The starting design is an antibody Fv, with paired heavy and light variable domains, and it has no reliably modelled position on its target, a bacterial HicB family antitoxin from a type II toxin-antitoxin system.

Target sequence: MRNYQFTVIVQQDEEGNYLAICPALQGCYAEGETPEEALGYLREVIQLHIEDRQARQEPIYEELFSQRLDIAA

Starting design: VH: EVQLVESGGGLVQPGGSLRLSCAASGFTFDDYYMSWVRQAPGKGPEWVANINPGGSRTHYVDSVKGRFTISRDNAKNSLYLQMNSLRAEDTAVYYCARLKGPFRAFDYWGQGTLVTVSS VL: DIQMTQSPSSLSASVGDRVTVTCRASEFIDYYLNWYQQKPGKAPKVLIYAATRSESGVPSRFSGSGSGTDFTLTISSLQPEDFATYYCQQGLGYSPTFGQGTKLEIK

Structure prediction before any mutation:
Amino acid sequence: MRNYQFTVIVQQDEEGNYLAICPALQGCYAEGETPEEALGYLREVIQLHIEDRQARQEPIYEELFSQRLDIAA
Amino acid sequence: EVQLVESGGGLVQPGGSLRLSCAASGFTFDDYYMSWVRQAPGKGPEWVANINPGGSRTHYVDSVKGRFTISRDNAKNSLYLQMNSLRAEDTAVYYCARLKGPFRAFDYWGQGTLVTVSS
Amino acid sequence: DIQMTQSPSSLSASVGDRVTVTCRASEFIDYYLNWYQQKPGKAPKVLIYAATRSESGVPSRFSGSGSGTDFTLTISSLQPEDFATYYCQQGLGYSPTFGQGTKLEIK
Repeated sequence: MRNYQFTVIVQQDEEGNYLAICPALQGCYAEGETPEEALGYLREVIQLHIEDRQARQEPIYEELFSQRLDIAA
Repeated sequence: EVQLVESGGGLVQPGGSLRLSCAASGFTFDDYYMSWVRQAPGKGPEWVANINPGGSRTHYVDSVKGRFTISRDNAKNSLYLQMNSLRAEDTAVYYCARLKGPFRAFDYWGQGTLVTVSS
Repeated sequence: DIQMTQSPSSLSASVGDRVTVTCRASEFIDYYLNWYQQKPGKAPKVLIYAATRSESGVPSRFSGSGSGTDFTLTISSLQPEDFATYYCQQGLGYSPTFGQGTKLEIK
């Protein structure tokens, strides 16, 4: 069993639901009624993405770093 | 064994009301999102409503908003659909279904109860 | 609403044939796609969830593939009991939608 680490982001949408996102995996997100539900669901979705890439022998690129940028608009 | 048993369907005139019930057994009812899904004759299924395990959040297809109310009684392991202001296009078999996350599959369905809305 | 379009609407095949049914989503749904079998007079039964995962008790001849917007259900060797209508359904959010169905008939 290989252990992976991913940065995840949780946002609240305008309907009051929570969106948990794994940016390192394209299209990998999950929606829940609480941050905890969204993160729990995201763990399952991440696992599916990893398994599908492994089955196709595609690389899983790990994050080098993440950074918050201040942008004046 | 998971079982979902619907009741309360029947013939009703346009503008009328019906209340559907679903009795659940064989699983921990208050752990699951529950749904009503309907299927008009000769058509595919159409999701109607969802309710979360605690009963505090609901979702509806646009065509029934304001007319239908989903509810649950976790002490009785029962799911309900109150249907008001019924229209001919609401004619369908109504299924009680369990929703399985995170991919939101309907993994168990009841046998269905027929609602006919006809003049 | 996310619109699900199935192809073909119906098909005829013989026992032993390999059969494919396709489903296309109007927007990206990742792996949030489920497949159902429905026989006349019965409720639908889930076969495949998460695009590729088989539900417990589903015969191995049924398989799902695809992601994003294009999905396929395959029956590797058609059996007489596989006469049914097949539906895809997206589960991305709390407003699921179904395809219009593919009716599979024996030749």

All structures here, and every gain, loss or neutral effect, are computed rather than measured. Binder residues carry the prefix H: (heavy) or L: (light) and are numbered sequentially along each chain; residues without a prefix belong to the target. Each mutant is compared with the parent, the best design up to that point.

If L:Y32M in CDR-L1 and L:L92W in CDR-L3 are made together, binding is likely to be poorer. Neither mutant nor parent settles into a dependable pose, so contacts cannot explain the decline.

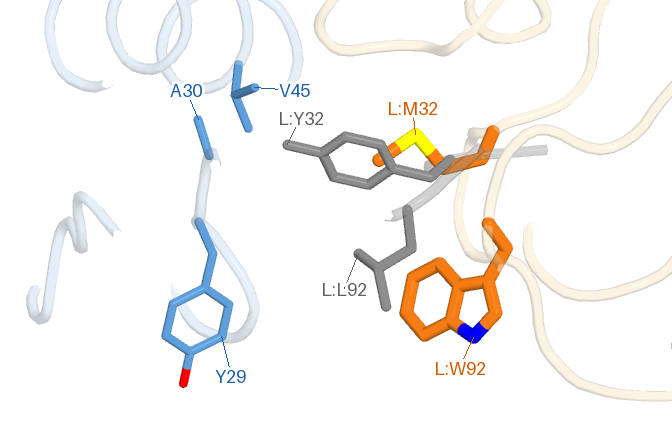
L:Y32M and L:L92W near target Y29, A30 and V45, with old side chains in gray, new ones in orange and target residues in blue. Each close-up shows one of several predicted models, with close polar atoms joined by dashes; the discussion ignores those that don't recur across predictions.

It seems that L:T52I, in CDR-L2, is favorable to predicted binding. The complex now takes a definite pose, with the isoleucine against L48 and D52 on the target's helix. Replacing a small polar side chain with a larger hydrocarbon plausibly gives the exposed leucine a better partner. This mutant becomes the parent.

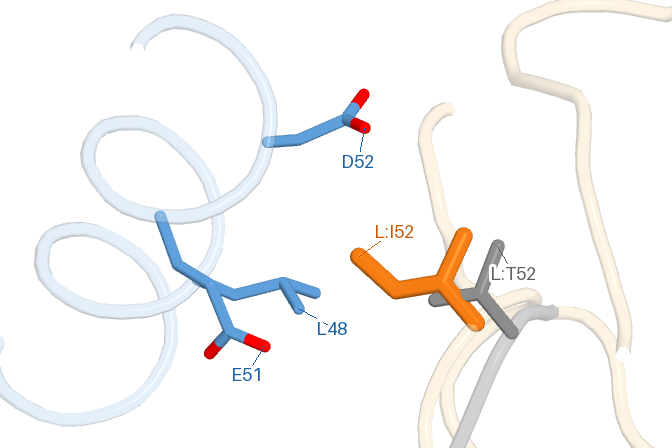
L:T52I beside target L48, E51 and D52.

If CDR-L1 takes on L:Y31H, engagement with the target will likely be preserved. The tyrosine lies against L48, H49 and D52 and hydrogen-bonds to D52; histidine keeps all of this except the H49 contact. Either polar ring appears to serve, and the parent keeps its tyrosine.

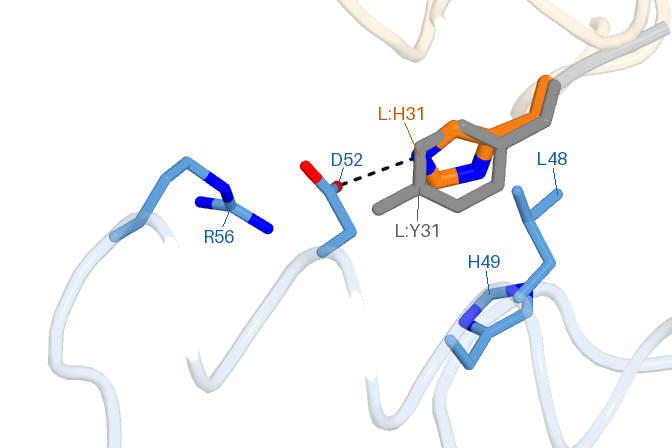
L:Y31H with target L48, H49, D52 and R56.

It would seem that H:N52G, in CDR-H2, leaves predicted affinity lower. The asparagine rests against E33, in a target loop, and hydrogen-bonds to it, whereas glycine makes no lasting contact. H:Y33 also loses a hydrogen bond to E37. The amide is probably useful as a donor to this acidic patch, and it stays.

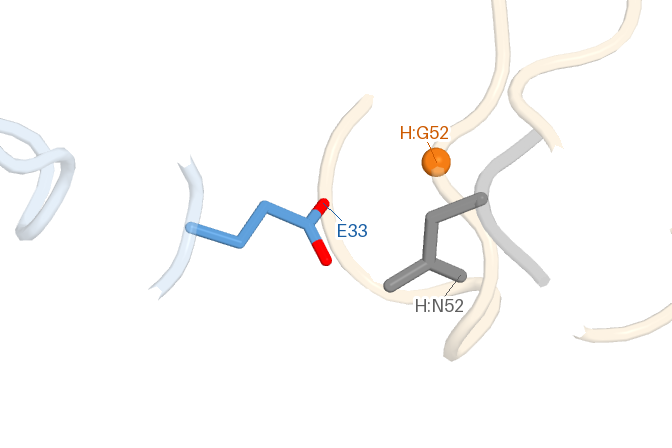
H:N52G next to target E33.

Modelling places the pair H:N52S and L:G93L below the parent. The mutant cannot be positioned reliably. Serine may be too short to replace the asparagine's bond to E33, or leucine may crowd CDR-L3 where glycine only grazes E31; the two effects cannot be separated.

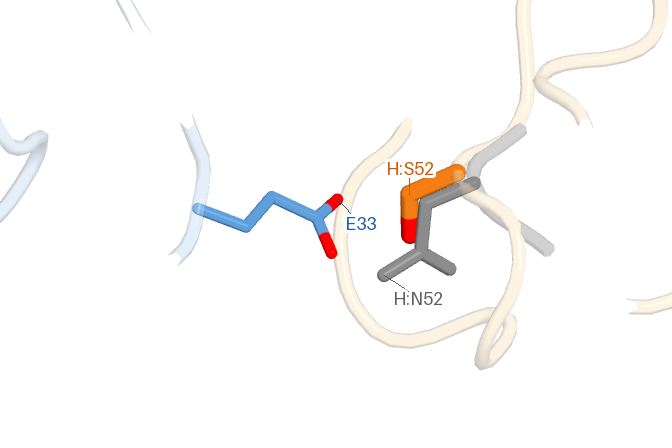
H:N52S and target E33.

If H:Y33H in CDR-H1 and L:D30I in CDR-L1 are combined, binding is likely to be weaker. In the parent, H:Y33 hydrogen-bonds to E33 and E37, and L:D30 to H49. Histidine has a shorter reach and isoleucine has no polar side-chain group, so either could account for the mutant's uncertain placement.

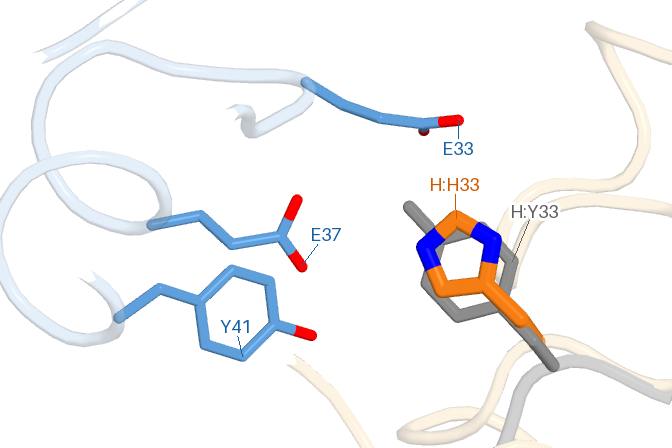
H:Y33H near target E33, E37 and Y41.

Together, H:G101L in CDR-H3 and L:L92Y in CDR-L3 appear highly favorable to predicted binding. Where glycine scarcely reaches Y41, leucine lies against both Y41 and E31, plausibly filling empty space. L:Y92 keeps the former leucine's contact with the strand residue Y29 and adds a hydrogen bond to it through its own backbone. H:R57 also gains a salt bridge to E33, although H:Y33 loses its bond to E37. Neither edit can take the credit alone, and both pass into the new parent.

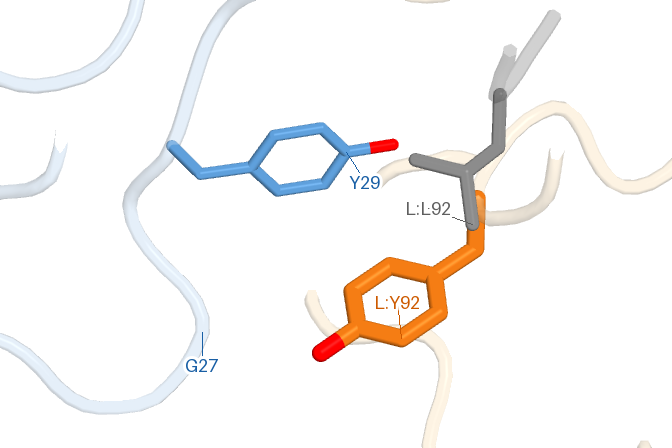
L:L92Y beside target G27 and Y29.

If the binder takes on L:Y32F, its engagement will likely be enhanced. The tyrosine packs against Y29 and hydrogen-bonds to its backbone; phenylalanine gives up that bond but touches both Y29 and V45. A wholly nonpolar ring seems better suited to this spot between strand and helix, and the edit is carried forward.

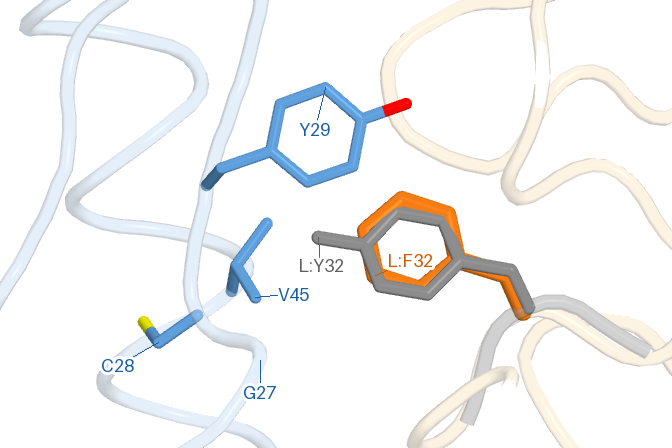
L:Y32F among target G27, C28, Y29 and V45.

It would seem that H:P102T with L:F28E leaves computed affinity much lower. The parent's CDR-H3 proline sits on Y41, E44 and V45, and its CDR-L1 phenylalanine covers Q26 and G27. The mutant has no trustworthy pose. Both edits replace a nonpolar ring with a polar group, and losing proline may also loosen CDR-H3, but their shares are unknown.

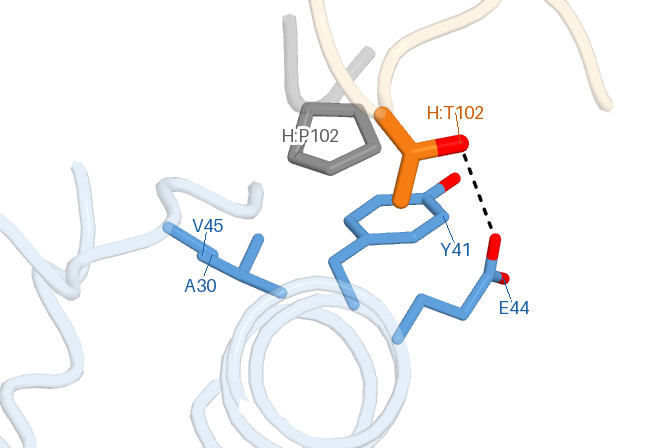
H:P102T with target A30, Y41, E44 and V45.

The combination of L:D30W and L:Y92F is predicted to fall far below the parent. Again no clear pose emerges. Tryptophan puts a bulky ring where a small aspartate touches G27 and hydrogen-bonds to H49. Phenylalanine could in principle keep the ring and backbone contacts of L:Y92 with Y29, which casts suspicion on the tryptophan without establishing it as the cause.

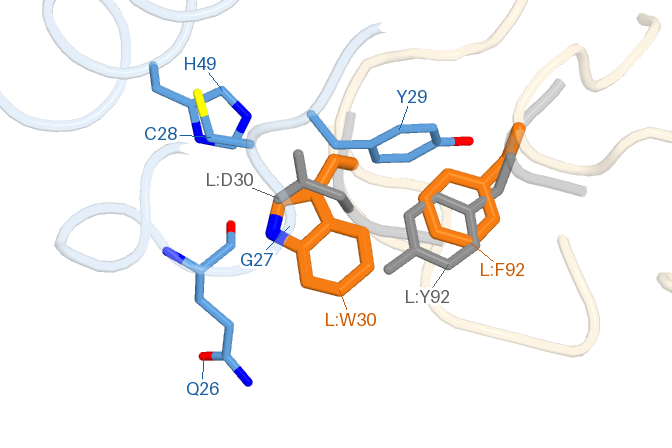
L:D30W and L:Y92F near target Q26, G27, C28, Y29 and H49.

If H:R104Y is made in CDR-H3, binding is likely to be poorer. Arginine forms a salt bridge with E31 and a hydrogen bond with Y29, while tyrosine offers only a hydrogen bond to E31. The hydrogen bonds from H:Y33 to E31 and from L:Y94 to D13 also disappear. A positive charge appears to suit this acidic strand better than a neutral donor does.

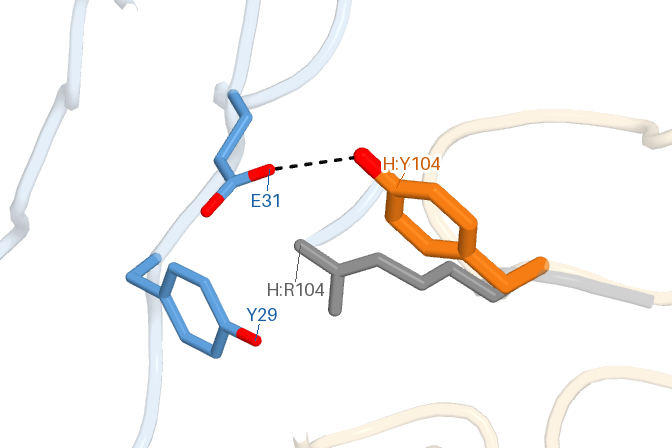
H:R104Y facing target Y29 and E31.

It seems that L:D30E is strongly unfavorable to predicted binding. Glutamate keeps the aspartate's contact with G27 and its bond to H49, and even adds packing on H49 and a hydrogen bond to the Y29 backbone. The local contacts therefore do not explain the loss. The longer side chain may shift the whole Fv, since H:Y33, H:P53 and H:R57 lose contacts with E31, E33 and E15, respectively.

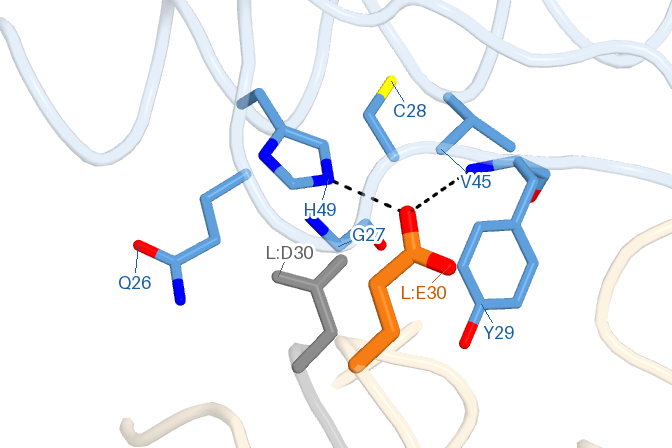
L:D30E among target Q26, G27, C28, Y29, V45 and H49.

If the binder takes on both H:P102E and L:R53K, its engagement will likely be severely impaired. The mutant's placement is unresolved. Glutamate would bring a negative charge close to E44, on the patch that proline covers. In CDR-L2, lysine keeps the charge of an arginine that lies on L48 and pairs with E51, but may not reproduce its geometry. Neither edit is tested alone.

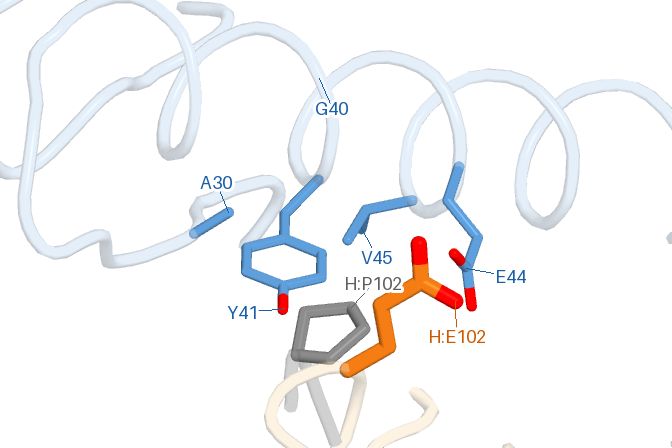
H:P102E, laid onto the parent's pose, with target A30, G40, Y41, E44 and V45.

It would seem that L:F28Q leaves modelled affinity lower. Phenylalanine lies over Q26 and G27, whereas glutamine holds no steady contact. Because glycine leaves the backbone of this target loop exposed, a flat ring probably covers it better than a flexible polar chain can.

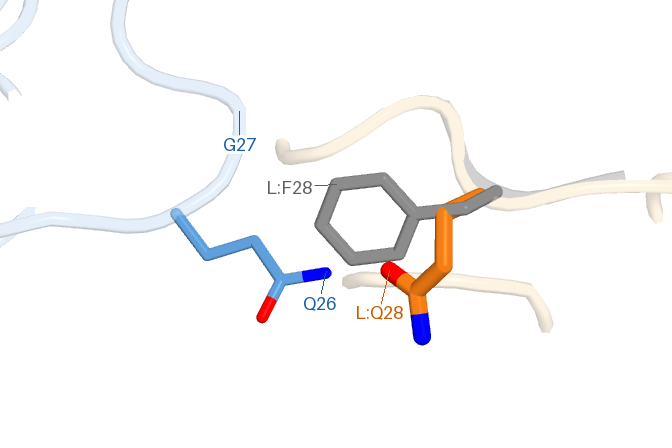
L:F28Q beside target Q26 and G27.

Modelling puts L:A50W, in CDR-L2, far below the parent. Alanine only brushes L48, and tryptophan packs against both L48 and H49. However, H:P102 loses contact with E44, H:F103 with V45 and L:Y31 with L48. The large ring may wedge the helix away from these residues, at a cost that new CDR-H1 and CDR-H2 contacts do not repay.

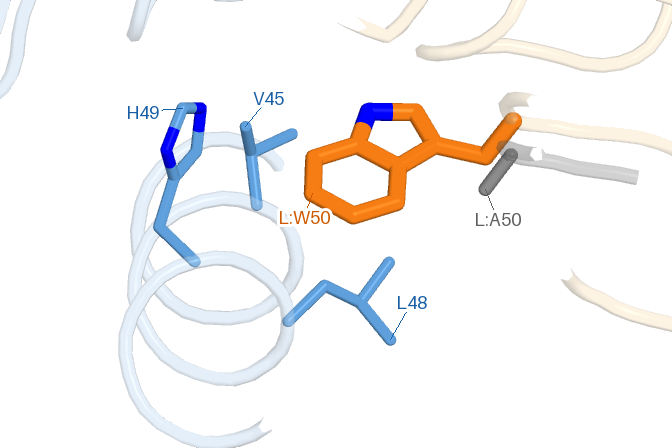
L:A50W against target V45, L48 and H49.

If L:F28Y is made, binding is likely to be comparable. Tyrosine stays against Q26 and adds a hydrogen bond to its backbone, but loses the phenylalanine's contact with G27. This even exchange supports the idea that the ring is what matters here. The parent is unchanged.

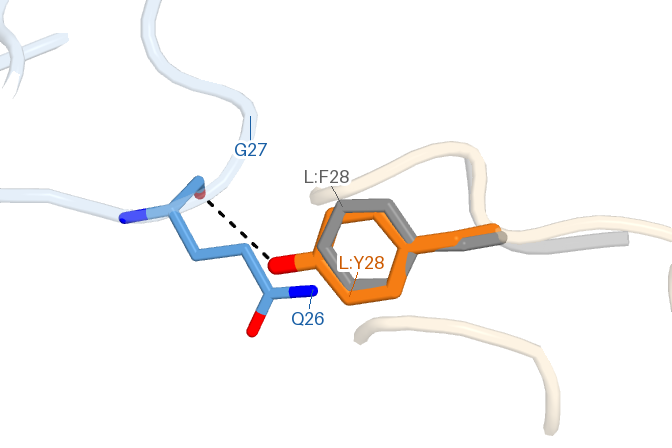
L:F28Y beside target Q26 and G27.

The best design overall carries H:G101L, L:Y32F, L:T52I and L:L92Y. It is predicted to bind far better than the starting design, and its interface is modelled with confidence.

Best design: VH: EVQLVESGGGLVQPGGSLRLSCAASGFTFDDYYMSWVRQAPGKGPEWVANINPGGSRTHYVDSVKGRFTISRDNAKNSLYLQMNSLRAEDTAVYYCARLKLPFRAFDYWGQGTLVTVSS VL: DIQMTQSPSSLSASVGDRVTVTCRASEFIDYFLNWYQQKPGKAPKVLIYAAIRSESGVPSRFSGSGSGTDFTLTISSLQPEDFATYYCQQGYGYSPTFGQGTKLEIK

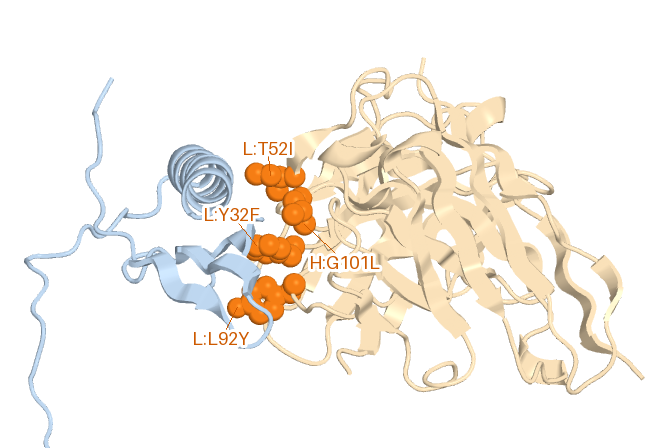
The whole final complex, with the target in pale blue, the binder in pale orange and side chains that differ from the start as orange spheres.

On this target, the predictions favor closely fitted nonpolar side chains along the helix face formed by Y41, V45 and L48. H:L101, H:P102, H:F103 and L:I52 cover that face, L:F32 spans V45 and Y29, and L:Y92 adds a second ring at Y29. The Q26–G27 loop is best served by an aromatic residue at L:28, either phenylalanine or tyrosine.

Around this core, the predictions favor donors and positive charges opposite the target's acids. H:R104 pairs with E31, H:R57 with E33 and L:R53 with E51, while H:Y33 and H:N52 supply further hydrogen bonds to the E31–E33 patch. D52 accepts tyrosine or histidine at L:31, and H49 is best met by the short aspartate at L:30.

The changes to avoid are bulk at L:50, extra length at L:30, and loss of the ring at L:28, the amide at H:52 or the charge at H:104. Polar replacements for H:P102 also look risky, though they appear only alongside other edits. Added contacts at one position are no guarantee of better predicted binding, particularly when they come at the expense of contacts elsewhere.